# Tuning a minibinder against a cupin protein

The target was a cupin type-2 domain-containing protein, or possibly a single domain of it. Its binding site spread across several beta strands and their neighbouring loops, mixing nonpolar patches with polar and charged side chains.

Target sequence: MIINPENVPSRTSSIYPAEFQPLVIGRVKQALGNAAGLRNFGVNLVTLAPGSCSALRHWHTKQDEFIYLIQGEVTLVTNAGEQILKPGMMAGFAAGKADGHQLVNHSQALVVYLEVGDRTADDEAYYPDDDLVAKSDAGGNRIFTHQDGALYET

Starting binder: MSIKSLIVQIIFLFESLAKSIARFYKLLKSGGGKKKKKKKSDSYDFFDDYDDGVTLESAKKDIKTNAKNIFKYLKKLLASQ

The two are predicted to dock like this:
Amino acid sequence: MIINPENVPSRTSSIYPAEFQPLVIGRVKQALGNAAGLRNFGVNLVTLAPGSCSALRHWHTKQDEFIYLIQGEVTLVTNAGEQILKPGMMAGFAAGKADGHQLVNHSQALVVYLEVGDRTADDEAYYPDDDLVAKSDAGGNRIFTHQDGALYET
Amino acid sequence: MSIKSLIVQIIFLFESLAKSIARFYKLLKSGGGKKKKKKKSDSYDFFDDYDDGVTLESAKKDIKTNAKNIFKYLKKLLASQ
């Protein structure tokens, strides 16, 4: 199925607890995988305005992630530090590798990248820089907790 | 953030607002063709791709988010003068 991004709705809201939402202001996602009827993994086109981030720096226990940079220069942050990616560069983040990753737009222009992630059930995400853990409930909804297990207010 | 970066961000947020408003009115004009979906978890890093479309609720939420963020960034720009 051919996808024209102009026909794919944009999403700008986030489910992060309120104190973390400022990090993703200026992030827009378009669910390309959903537009094509894909079910086993997700594919989003993501646009980051200057100062915006892909996410809090994190890693997954069960879900693989992959990104492909289409436009602009973005900073990849990992345990090894910061590295600038340029258009055409890619990165993969294997499930279970505790190497927190994040893209940050430190430039003065828009950044556009493709992100791909699988939908393996019972996944958890850990955030090395923040008091935050993400878990999945039985319905597939994300539940956010503090590192000690206490719930965030919804 | 430089003044240039703030301006690029603000322009982008206005474009996002315009798109979310247009989507809201398009959904409103189509009338009861789509039922309200239960809230789906948005994976900050995890895709919930079983959502079969954009709802009136999601468009309304995006309008509110975009408007709030425009105001925040306009304040930042004015403070940088």

The 81-residue minibinder met this site with two helices and the long loop between them. A script chose the mutations, and each candidate was built on and compared with the template, the best design up to that point. All structures and changes in binding described here were predicted by computation, not measured.

## 1. K36Y and F46P

Both mutations fell in the binder's long loop. Lys36 had no stable contact with the target, while Phe46 only grazed target His60, Gln63, Asp118 and Arg142. In the prediction, the pair appeared highly beneficial to binding, and this candidate became the template.

The binder shifted its pose, and Pro46 settled against target His60, Gln63, Glu65 and Gly117. Tyr36 found no steady partner. A compact, rigid proline may have fitted the loop to this surface, although the two mutations were not tested separately.

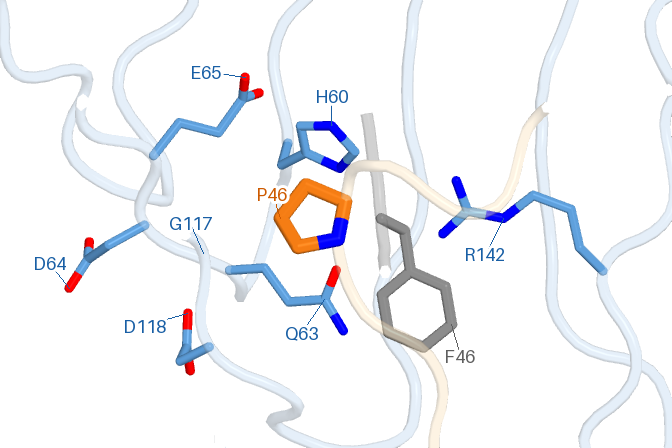
F46P beside target His60, Gln63, Glu65 and Gly117, with the old side chain gray, the new one orange and target residues blue. The close-ups each come from a single predicted structure, whose polar contacts are dashed; a bond that most other predictions lack is treated as absent in the text.

## 2. G53S

Binder Gly53, further along the loop, hydrogen-bonded to target Arg11 through its backbone. The G53S variant's predicted grip on the target was tighter than before, so the mutation was kept.

Ser53 preserved the backbone bond and also bonded to Arg11 through its side chain. A small hydroxyl group can accept a hydrogen bond from arginine with little crowding, which probably explained the gain.

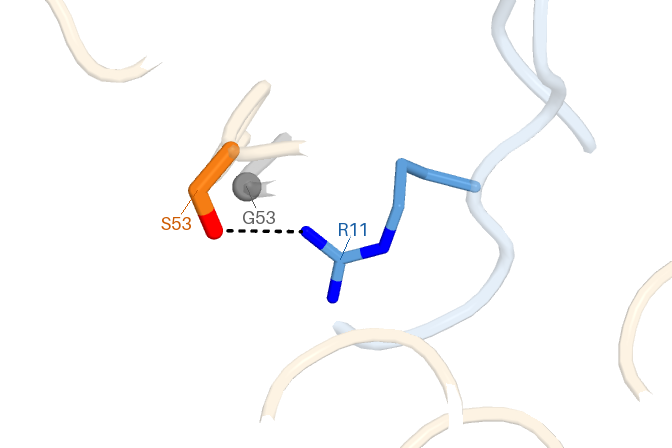
G53S next to target Arg11.

## 3. D42K and Y50E

In the binder's loop, Asp42 formed a salt bridge with target Arg39, and Tyr50 rested against target Arg11, Lys29 and Asn44. Applied together, D42K and Y50E yielded a far looser binder in the model, and both were discarded.

Lys42 merely brushed target Arg119 and Gly140, while Glu50 lay against target Ile15. Charge reversal removed a salt bridge and a broad aromatic contact vanished too, so either mutation could have been responsible.

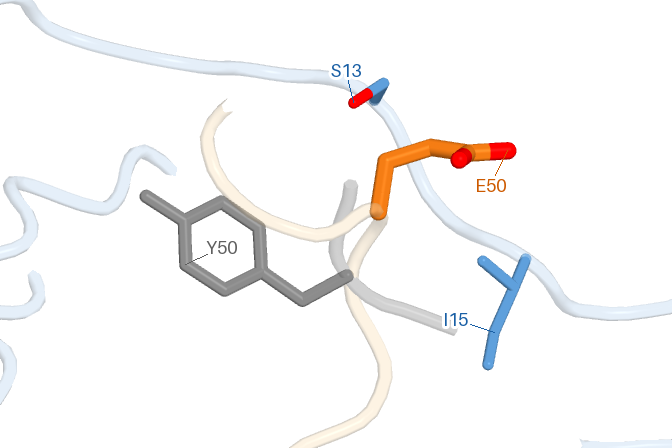
Y50E near target Ser13 and Ile15, with the old binder laid onto the new pose.

## 4. Q9M

Gln9, in the binder's first helix, hydrogen-bonded to the backbone of target Ile25 and touched target Ala49. Once Q9M was made, the modelled interaction was strengthened, and the template took on the mutation.

Met9 lay against target Ile25, Gly26 and Ala49. On this largely nonpolar patch, a flexible hydrophobic side chain was plausibly worth more than the hydrogen bond it replaced.

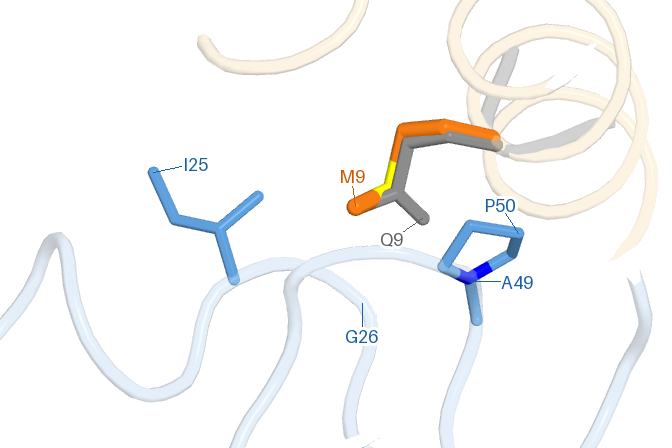
Q9M among target Ile25, Gly26, Ala49 and Pro50.

## 5. V54L

The binder's loop residue Val54 sat against target Pro9. By the model's reckoning, the V54L variant was a weaker binder than the template, so valine stayed.

Leu54 reached target Arg11 as well as Pro9, but binder Tyr50 lost its hold on target Ala31. The longer side chain may have nudged its neighbours out of place.

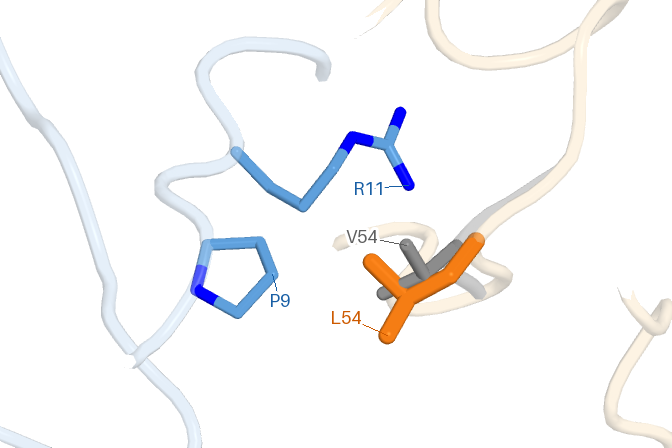
V54L beside target Pro9 and Arg11.

## 6. K4L and Y73A

Lys4, in the binder's first helix, touched target Gln108, and Tyr73, in the second, leaned on target Ile25. Together, K4L and Y73A appeared detrimental to predicted binding and were dropped.

Leu4 still met Gln108, whereas Ala73 had no lasting contact. Removing the aromatic ring from Ile25 seemed the likelier cause, though neither mutation was isolated.

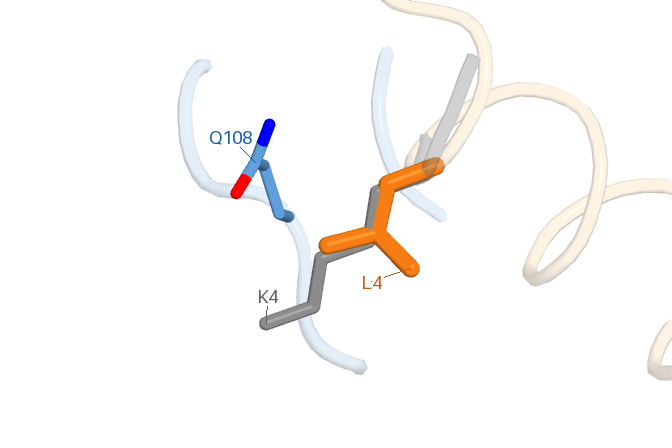
K4L next to target Gln108.

## 7. R23K

Arg23, in the binder's first helix, hydrogen-bonded to the backbone of target Ser10 and lay close to the like charge of target Arg11. The R23K variant's computed grip was much looser than before, and the template was left alone.

Lys23 scarcely reached Ser10, and binder Asp48 lost its salt bridge to target Arg142. Lysine may have kept the burden of a positive charge without a compensating contact, but the size of the drop was hard to explain.

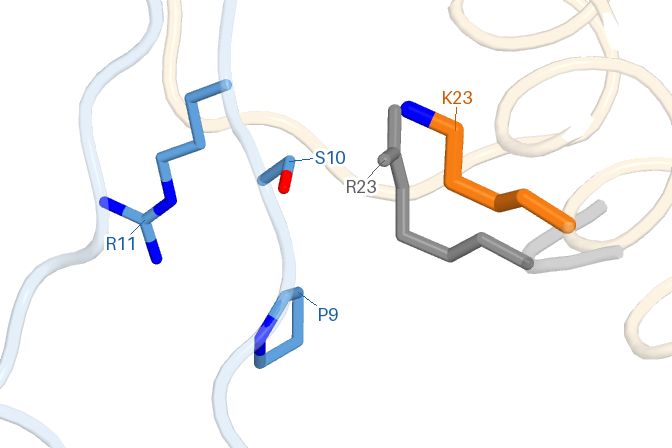
R23K near target Pro9, Ser10 and Arg11.

## 8. F47M

Phe47, in the binder's loop, lay across a target strand at Glu115, Val116 and Gly117. Applied to this binder, F47M yielded looser predicted binding and was not retained.

Met47 touched target Glu65 and Glu115 but gave up Val116 and Gly117. A flat ring probably covered the strand better than a narrow, flexible chain could.

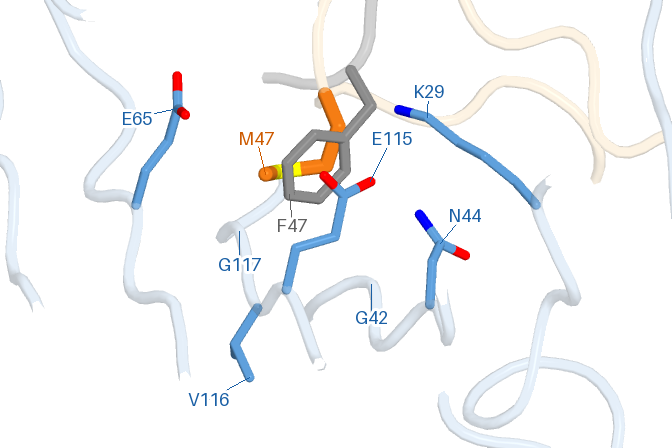
F47M with target Glu65, Glu115, Val116 and Gly117.

## 9. Y36S and D45S

By now, binder Tyr36 rested on target Pro9 and Ala35. In the same loop, Asp45 touched target Gly42 and formed a salt bridge with target Arg119. Once Y36S and D45S were made, the computed interaction remained about as strong as in the template, which was not replaced.

Ser36 had no steady partner, and Ser45 only skimmed target Gln63, Arg119 and Arg142. The lost contacts may have been dispensable, or offset by new ones from binder Tyr44 and Pro46.

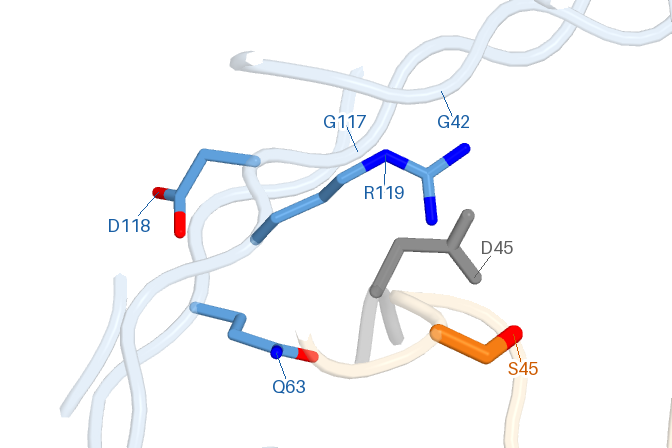
D45S near target Gly42, Gln63 and Arg119.

## 10. S16P and K38M

Ser16, in the binder's first helix, lightly touched target Thr12 and Val28, while the loop's Lys38 sat near the like charge of target Arg119. By the model's reckoning, S16P with K38M made a far weaker binder, and the candidate was set aside.

Pro16 pressed on Thr12 and Met38 grazed target Asn34. The pose moved, and binder Met9 parted from target Ile25. Proline cannot donate the backbone hydrogen bond a helix needs, making S16P the natural suspect, though K38M could have contributed.

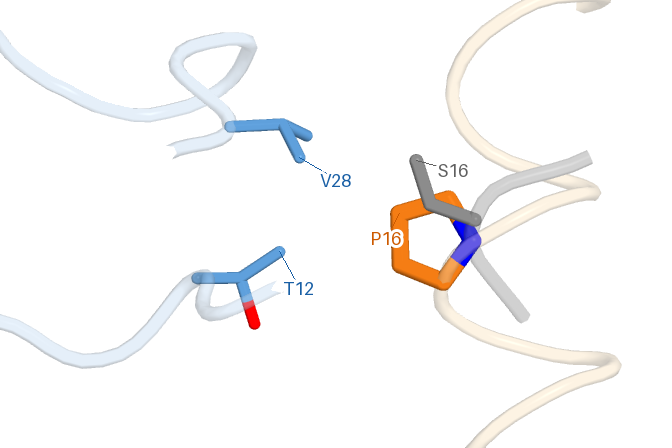
S16P beside target Thr12 and Val28.

## 11. D52G

Asp52, in the binder's loop, hydrogen-bonded to target Asn34. D52G appeared detrimental to binding in the model and was rejected.

Gly52 lost that bond and made only faint contact with target Arg11. Removing a polar tether while adding backbone freedom may have loosened this stretch.

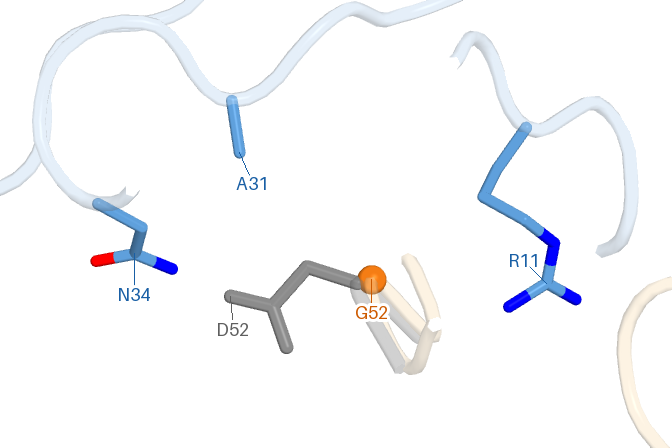
D52G near target Arg11, Ala31 and Asn34.

## 12. D52S

The same binder aspartate, bonded to target Asn34, was next changed to serine. The D52S variant's predicted grip was about as tight as before, and the template kept Asp52.

Ser52 also hydrogen-bonded to Asn34. Taken with the glycine result, this suggested that the bond mattered more than the negative charge.

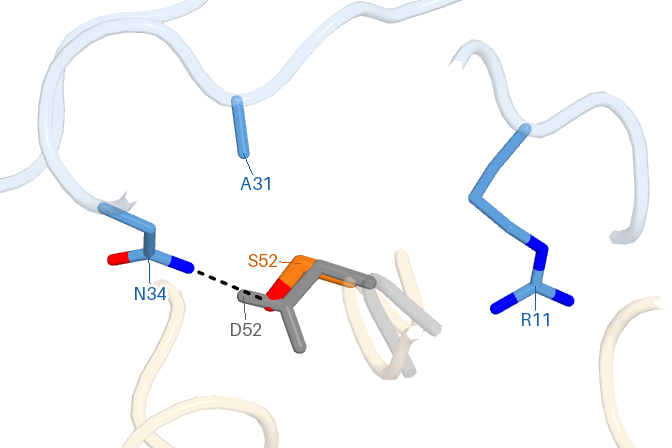
D52S near target Arg11, Ala31 and Asn34.

## 13. F12L

Phe12, in the binder's first helix, nestled among target Gly26, Val28, Thr47, Ala49 and Leu110. F12L yielded a binder predicted to be far looser, so phenylalanine remained.

The variant could not be placed reliably on the target, leaving no new contacts to interpret. Leucine is also hydrophobic, so the patch probably called for the size and flat shape of the ring.

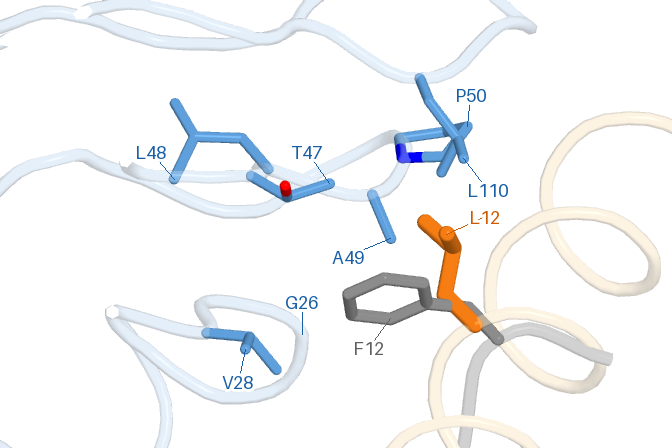
F12L laid onto the earlier design's pose, among target Gly26, Val28, Thr47, Ala49 and Leu110.

## 14. K40S and F47Y

In the binder's loop, Lys40 had no consistent target contact, and Phe47 covered target Glu115, Val116 and Gly117. Once K40S and F47Y were made, the modelled interaction was severely undermined, and neither was carried forward.

Ser40 remained unengaged. Tyr47 kept the ring's contacts, reached target Glu65 and hydrogen-bonded to the backbone of Val116 and Gly117, but binder Tyr44 and Asp45 lost contacts. Accommodating the hydroxyl may have cost more than its bonds returned, although an effect of K40S could not be excluded.

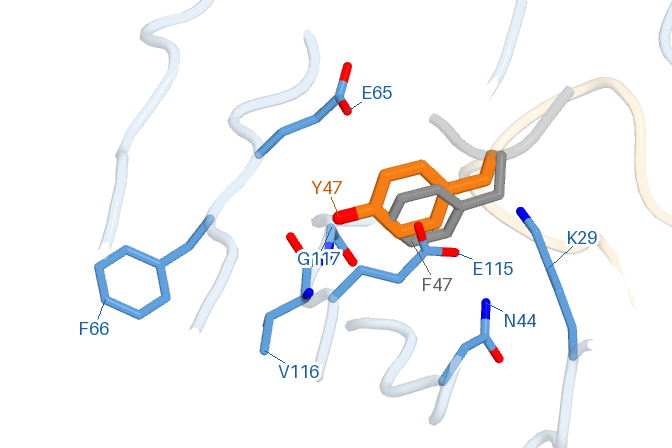
F47Y with target Glu65, Glu115, Val116 and Gly117.

## 15. F12K and F47M

Binder Phe12 occupied the patch around target Val28 and Leu110, and binder Phe47 lay on the strand around target Val116. By the model's reckoning, the variant with F12K and F47M bound far more weakly, and the template stood.

No trustworthy pose emerged. Placing a charge on a nonpolar patch was probably costly, and F47M had already weakened predicted binding on its own.

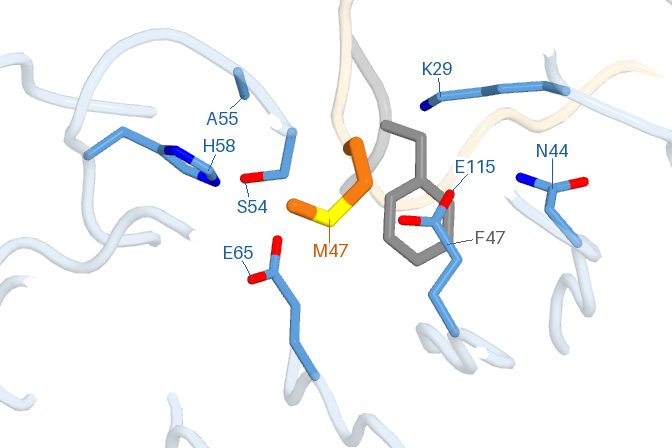
F47M with target Lys29, Asn44, Glu65 and Glu115.

## 16. R23Q and D48P

Binder Arg23 still bonded to the backbone of target Ser10, close to target Arg11. The loop's Asp48 touched target Ala134 and Phe144 and formed a salt bridge with target Arg142. Together, R23Q and D48P appeared beneficial to predicted binding, and both entered the template.

Gln23 rested on target Pro9. Pro48 gave up the salt bridge but kept those neighbours and added target His60. Relief of charge repulsion, a stiffer loop or both may have helped, since neither mutation was tried alone.

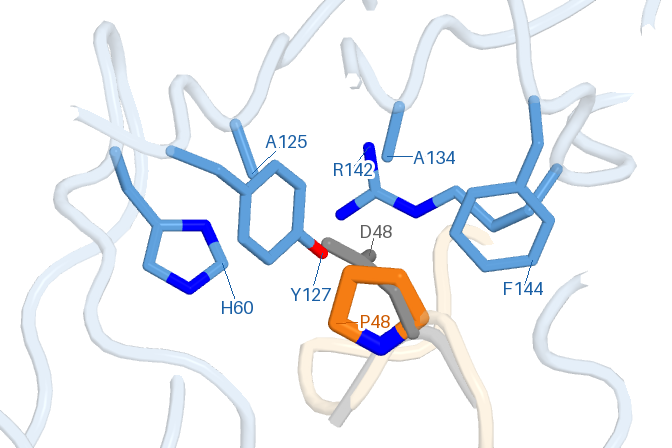
D48P among target His60, Ala134, Arg142 and Phe144.

## What the target wants from a binder

Candidate 16 was the best design overall, with predicted binding far stronger than at the start. It carried Q9M, R23Q, K36Y, F46P, D48P and G53S, and its interface was modelled with confidence.

Final binder: MSIKSLIVMIIFLFESLAKSIAQFYKLLKSGGGKKYKKKKSDSYDPFPDYDDSVTLESAKKDIKTNAKNIFKYLKKLLASQ

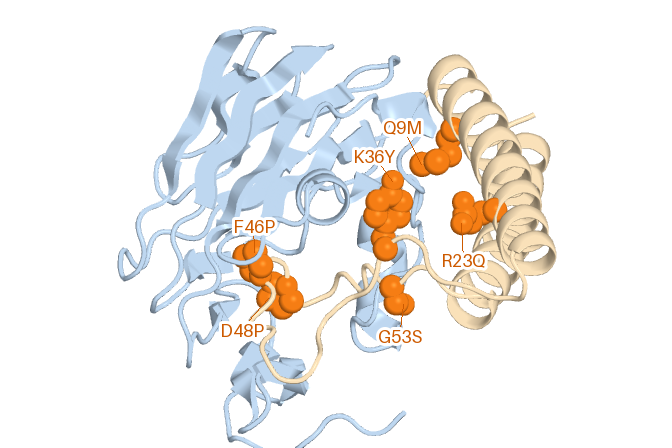
The whole final complex, with the target pale blue, the binder pale orange and side chains that differ from the start shown as orange spheres.

On the binder's helices, the predictions favored hydrophobic cover: Phe12 on the patch around target Val28 and Leu110, Met9 beside it, and probably Tyr73 on target Ile25. Binder Asp62 and Asn66 supplied hydrogen bonds to the target loop around Thr12, but were never varied.

In the binder's loop, they favored Phe47 against the target strand, flanked by prolines at 46 and 48, though each proline arrived with another mutation. Small hydrogen-bonding residues suited the next stretch, with aspartate or serine at 52 for target Asn34 and serine at 53 for target Arg11. Asp42 and Tyr50 seemed worth keeping, on the evidence of one paired change.

The predictions disfavored replacing Phe12 or Phe47, putting glycine at 52 or leucine at 54, and probably inserting proline into the first helix. At binder position 23, near target Arg11, lysine fared poorly, while neutral glutamine belonged to the best design.